Side-chain swaps in a nanobody against ribosomal protein bS18

The target was the bacterial small ribosomal subunit protein bS18.

Target sequence: MTYRSGKTRKSTQNNAEKKNKEKPMNNCFFCSQNYEEIDYKDVNLLRRFTSGQAKIIDPRYTRTCAKHQRQLANAIKRARFLALLPFVRR

Starting nanobody, numbered sequentially along the chain: QVQLQESGGGLVQAGGSLRLSCAASGFTITTYDMGWYRQAPGKEREFVAAIIGSSDLQYADSVKGRFTISRDNAKNTVYLQMNSLKPEDTAVYYCAAMSGSSPQFSFYWGQGTQVTVSS

Computed backbone of the complex, before any changes:
Amino acid sequence: MTYRSGKTRKSTQNNAEKKNKEKPMNNCFFCSQNYEEIDYKDVNLLRRFTSGQAKIIDPRYTRTCAKHQRQLANAIKRARFLALLPFVRR
Amino acid sequence: QVQLQESGGGLVQAGGSLRLSCAASGFTITTYDMGWYRQAPGKEREFVAAIIGSSDLQYADSVKGRFTISRDNAKNTVYLQMNSLKPEDTAVYYCAAMSGSSPQFSFYWGQGTQVTVSS
Repeated sequence: MTYRSGKTRKSTQNNAEKKNKEKPMNNCFFCSQNYEEIDYKDVNLLRRFTSGQAKIIDPRYTRTCAKHQRQLANAIKRARFLALLPFVRR
Repeated sequence: QVQLQESGGGLVQAGGSLRLSCAASGFTITTYDMGWYRQAPGKEREFVAAIIGSSDLQYADSVKGRFTISRDNAKNTVYLQMNSLKPEDTAVYYCAAMSGSSPQFSFYWGQGTQVTVSS
């Protein structure tokens, strides 16, 4: 069972941001890195997509496509369930 | 209405075993992530074990190799088999369920069952 093998990496030219501070293009981080699924155990990655209050950041700011935004939300919820990420206040 | 009812707690000697049950009603457990937490007196509630999705089992490091989470879908019930129990395992154990597709994060909790491990 290798369900934990999601330590896949992050782009080396992390400057993809330079393009997306401005426009809607094919620059979803997860698409550009060929993610087929988002590992809920990759806490450092997930934190990049949560705010200081541990809320999931609006995809318009992160430029996350709809498919990956759904996967990201599920991964973050699961990480919270496992106490890997902080709980959000209600 | 989601309801979770734990049972199976009690007093056991160190090295012993207990099996906790969590009967769920108001939803089908296979559509939720299911898990167990525990809280010792004066401590924060901590994660113990979970079934994520259909078959992804996750454990806290402190219980790996000693505890096993499982479920019986026909009985809509989740179990926690606890072996090689230690006094440090003494706590109230809570069943937990996490529902679905909302952008907000929500837990459902049971009432808890007391496990006391004597030395």

Every structure and outcome described here came from computational prediction, and none was measured.

The first mutant combined G35E in the binder's CDR1 with A97P in CDR3. G35 had only grazed target F81, and A97 had made no steady contact. The mutant ranked far worse than the starting design, which was retained. It could not be placed reliably on the target. A glutamate may have brought bulk and charge too close to the F81 ring, or proline may have distorted the base of CDR3.

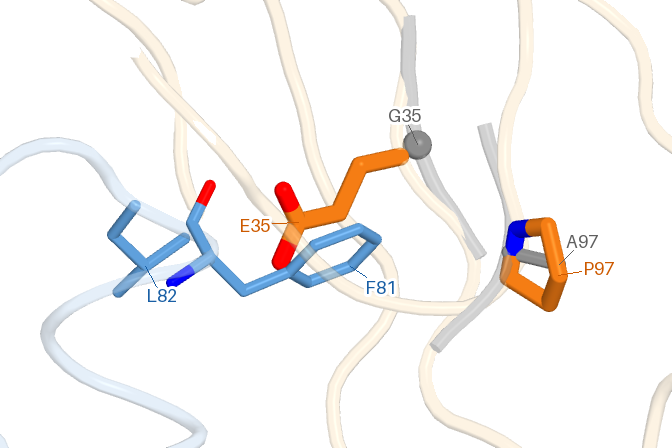
G35E and A97P laid onto the earlier pose near target F81 and L82, with old side chains gray, new ones orange and target residues blue. Each close-up shows one of several predicted models, with close polar atoms joined by dashes; the discussion ignores those that don't recur across predictions.

The next swaps were D33Y in CDR1 and D56V in CDR2. D33 had formed a salt bridge with target R78 and rested against F81, while D56 had hydrogen-bonded to target Y40. Predicted binding was reduced. No dependable pose emerged, so the loss could not be traced to either new side chain.

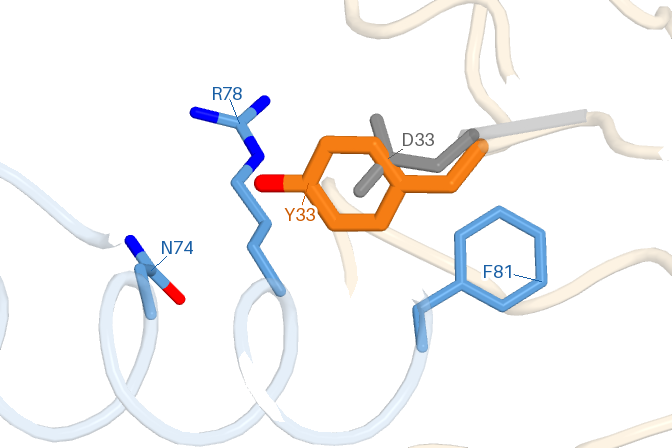
D33Y laid onto the earlier pose, with target N74, R78 and F81.

A50V and G53L enlarged two small CDR2 residues. A50 had lightly touched target F81 and L82, and G53 had just reached target R78. The pair was inferior to the starting design by the score. Its binding geometry was uncertain, but one or both positions may have lacked room for a branched side chain.

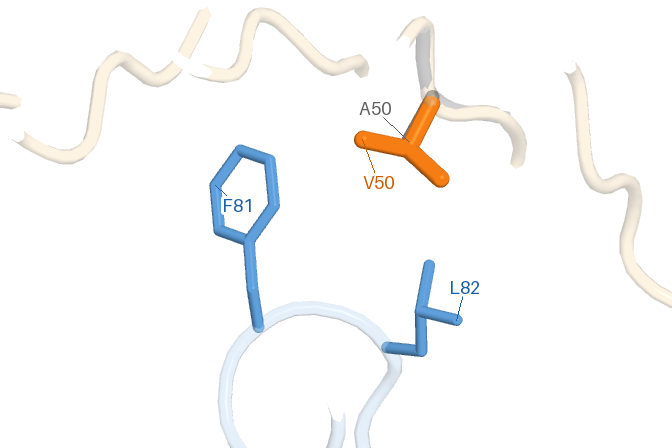
A50V superimposed on the earlier pose beside target F81 and L82.

Another mutant paired G35E with Q58Y in CDR2. The glycine had sat at the edge of target F81, and Q58 had lain against target L82. The combination was predicted to be strongly deleterious, and it gave no trustworthy pose. Both mutants containing E35 had now fared badly, which suggested that a carboxylate was unwelcome beside this nonpolar patch, although the swap was not tested alone.

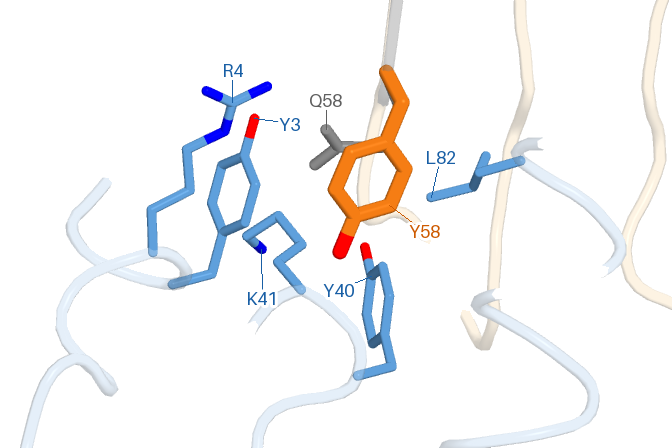
Q58Y laid onto the earlier pose, with target Y3, R4, Y40, K41 and L82.

I52V in CDR2 came with S106T in CDR3. I52 had packed against target Y40, R78, F81 and L82, whereas S106 had no regular partner. Predicted binding was essentially unchanged, and the starting design stayed. V52 kept all those neighbours except F81, T106 made no steady contact, and binder F47 gained one with target A83. Isoleucine's extra carbon therefore seemed dispensable in this setting.

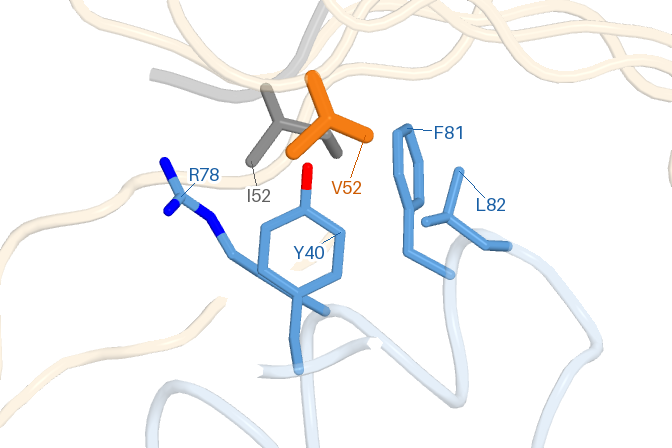
I52V among target Y40, R78, F81 and L82.

I52W was then combined with the CDR3 swaps M98W and S101D. I52 had contacted target Y40, R78, F81 and L82, M98 had lain across target K77, R78 and F81, and S101 had no lasting contact. This mutant ranked far worse than the starting design. No convincing complex was obtained. Since both tryptophans replaced residues already fitted against the target, crowding was a plausible cause.

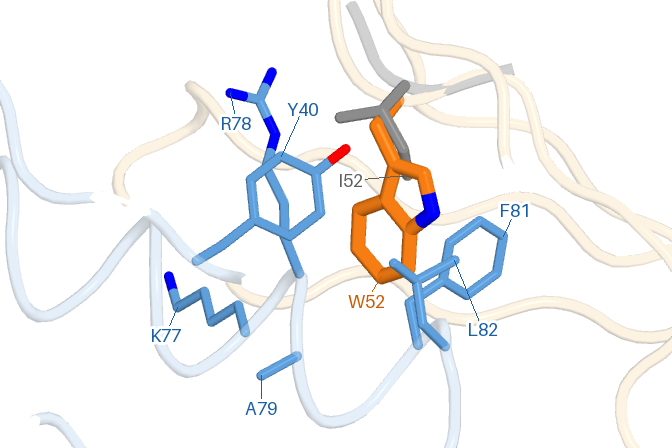
I52W laid onto the earlier pose, with target Y40, K77, R78, A79, F81 and L82.

S102D and F107V both altered CDR3, where S102 had no stable partner and F107 had leaned on target F81. Together they were predicted to be neutral, and neither was kept. D102 likewise found no partner, and V107 only brushed F81. An aromatic ring at binder position 107 was apparently not essential.

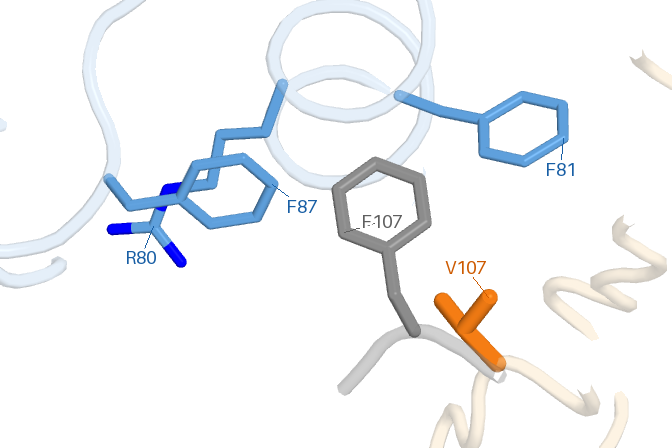
F107V beside target R80, F81 and F87.

The following mutant carried Q58E, A96W and M98V. Q58 had touched target L82, A96 in CDR3 had sat against target F81, and M98 had met target K77, R78 and F81. By the score it was inferior to the starting design, and its placement was unresolved. Tryptophan may have overfilled the space occupied by alanine, or valine may have lacked the reach of methionine.

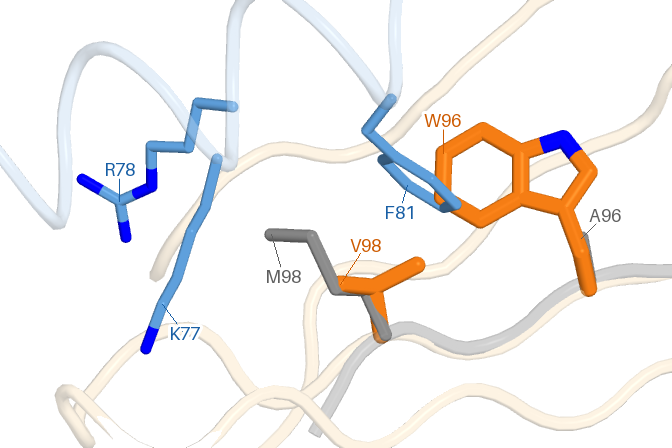
M98V and A96W superimposed on the earlier pose, with target K77, R78 and F81.

F107I was made alone, replacing the binder ring that had rested on target F81. Predicted binding was improved, and this mutant became the best design so far. I107 still packed against F81, binder F47 gained contact with target A83, and binder S99 formed a backbone hydrogen bond with target K77. Isoleucine may have let CDR3 settle more comfortably than phenylalanine did, while keeping packing that the shorter valine had largely lost.

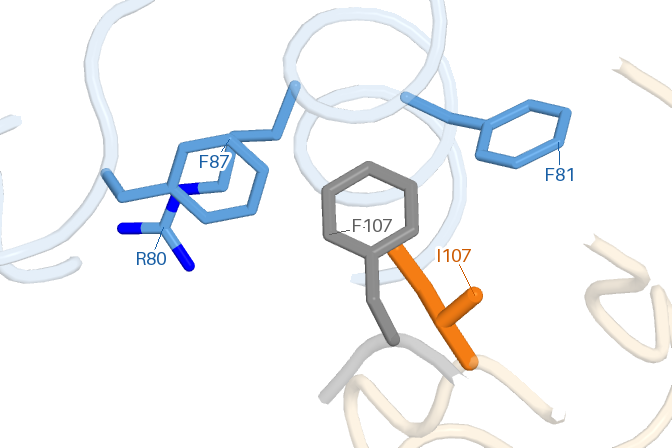
F107I beside target R80, F81 and F87.

D33R, D56T and F105Y were introduced into the I107 design. There, D33 had touched target F81 and formed a salt bridge with R78, and D56 had a hydrogen bond to target Y40 and a salt bridge to K41. F105, in CDR3, had packed against target K77, R80 and F87. Predicted binding was greatly reduced, and no reliable pose was found. The swaps removed both salt-bridging acids and put an arginine where it would face target R78, so charge repulsion probably contributed.

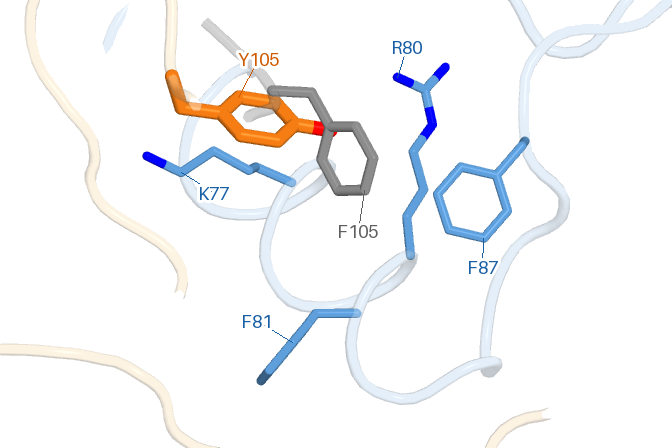
F105Y laid onto the earlier pose, with target K77, R80, F81 and F87.

The single swap D56P replaced the aspartate that had engaged target Y40 and K41. It ranked about level with the best design so far and was not carried forward. Proline made only glancing contact with Y40 and could supply neither the hydrogen bond nor the salt bridge. Those interactions seemed to add little, perhaps because water could satisfy the same groups nearly as well.

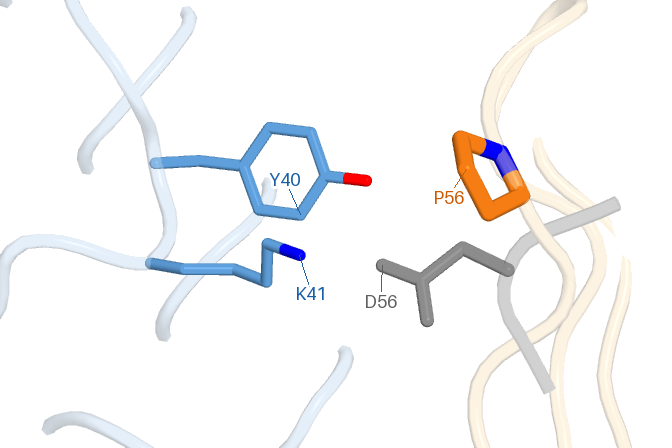
D56P beside target Y40 and K41.

A50V was next paired with G53D. In the I107 design, A50 had packed against target F81, and G53 had lain just within reach of target R78. The mutant was far inferior by the score and had no well-defined pose. Any attraction between the new aspartate and R78 was evidently insufficient. As with the earlier pair at these positions, tight space was a possible explanation, as was the loss of glycine's backbone freedom.

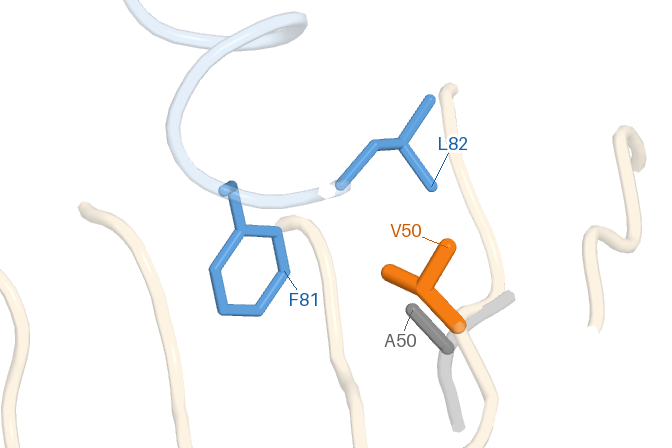
A50V beside target F81 and L82.

D33Y, S99Q and F105H were then made together. D33 had paired with target R78 and touched F81, S99 had a backbone hydrogen bond with target K77, and F105 had lain against target K77, R80 and F87. The mutant ranked far better and became the best design so far. Y33 hydrogen-bonded to target N74 and R78 and packed against K77, R78 and F81. H105 kept the old ring's neighbours and added a hydrogen bond to target R80, while Q99 preserved the backbone bond.

Elsewhere, binder Q58 gained a hydrogen bond to target Y40, binder G100 a backbone bond with target K77, and binder M98 contact with target F87. Binder Y37, F47 and I52 lost packing against target F81, A83 and Y40, respectively. Polar rings may have suited this helix because they could both cover the carbon stems of lysine and arginine and form hydrogen bonds. No single swap could take the credit, however, and D33Y had ranked worse when paired with D56V in the starting design.

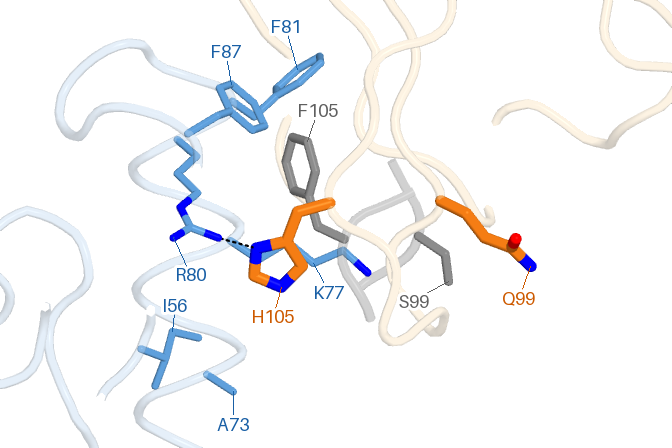
F105H and S99Q, with target I56, A73, K77, R80, F81 and F87.

Q58E, Q99W and G100Q were applied to this design. Q58 had hydrogen-bonded to target Y40 and touched L82, and both Q99 and G100 had backbone bonds with target K77. The net effect was predicted to be neutral, and the swaps were set aside. E58 kept its partners and added a salt bridge to target K41, Q100 retained the backbone bond, and W99 scarcely met K77. Binder Y37 and I52 gained packing, but binder D56 and Q104 lost hydrogen bonds to target Y40 and K77, respectively. Gains and losses may have cancelled.

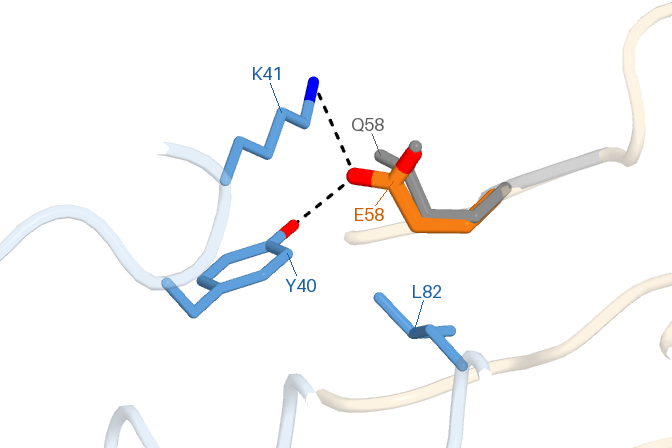
Q58E with target Y40, K41 and L82.

G100Q was also combined with Q99S, which restored the original serine. Both outgoing residues had held target K77 through backbone hydrogen bonds. This mutant was superior by the score and became the best design so far. Both bonds persisted, binder I52 exchanged contact with target F81 for Y40, and binder Q104 lost its backbone bond with K77. These contacts did not explain the gain. Replacing glycine may have steadied the loop, but the two swaps were not separated.

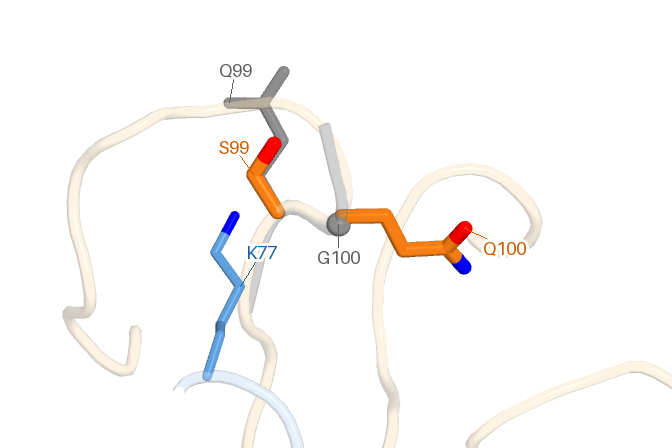
G100Q and Q99S beside target K77.

A50W, D56I and S106D were made on that background. A50 had sat against target F81, D56 had hydrogen-bonded to target Y40, and S106 had skimmed target F87. The set was predicted to be strongly deleterious and was not kept. The binder adopted a different pose, in which W50 packed against target L82 and hydrogen-bonded to its backbone, while I56 and D106 had no steady contacts. The large indole probably could not fit where alanine had been, in keeping with the poorer ranks of both A50V mutants.

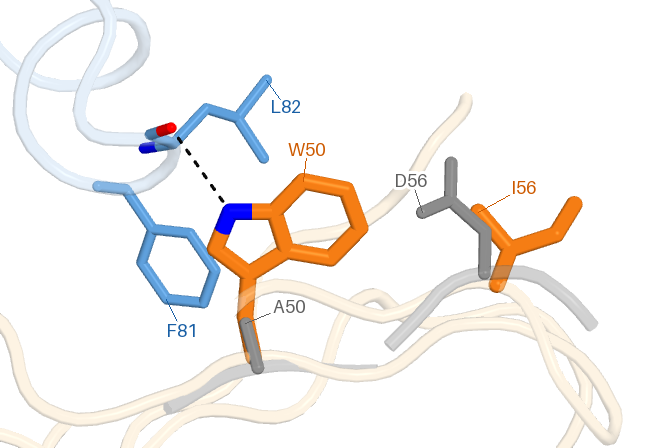
A50W and D56I near target F81 and L82, with the old binder laid onto the new pose.

The best design overall carried D33Y, G100Q, F105H and F107I. It ranked far better than the start, and its interface was predicted with confidence.

Final sequence: QVQLQESGGGLVQAGGSLRLSCAASGFTITTYYMGWYRQAPGKEREFVAAIIGSSDLQYADSVKGRFTISRDNAKNTVYLQMNSLKPEDTAVYYCAAMSQSSPQHSIYWGQGTQVTVSS

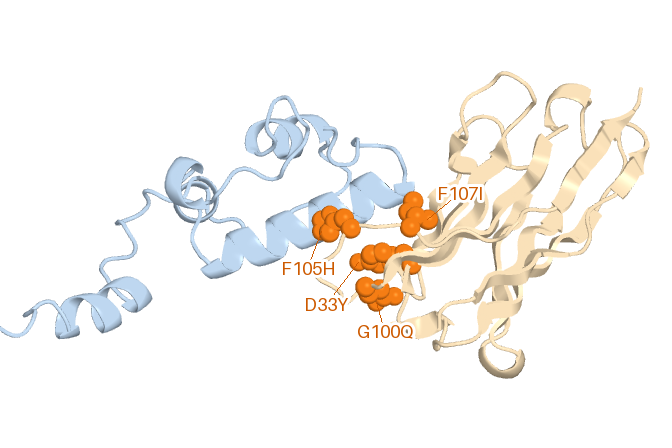
The whole final complex, with the target pale blue, the binder pale orange and the side chains that differ from the start as orange spheres.

Taken together, the predictions favored a close, mostly nonpolar fit around target F81 and L82. Binder Y33, A50, A96, M98 and I107 surrounded F81, while framework Y37 hydrogen-bonded to its backbone. Binder F47, I52 and Q58 covered L82. Isoleucine at 107 was the only improvement isolated by a single swap, and position 52 accepted either isoleucine or valine.

Along target K77, R78 and R80, the favored combination had hydrogen-bonding rings at binder positions 33 and 105, here tyrosine and histidine, with backbone bonds from binder S99, Q100 and S102 to K77. Salt bridges appeared optional despite the positive charge of this surface. Binder D56 and Q58 hydrogen-bonded to target Y40, although proline was tolerated at 56.

The predictions disfavored mutants with glutamate at binder position 35, arginine at 33, larger residues at 50 and 53, or tryptophan at 52, 96 or 98. Each of these came with other swaps, so the individual cautions remained inferences. The pattern favored keeping small residues where the target pressed closest and placing polar rings where they could both pack and hydrogen-bond.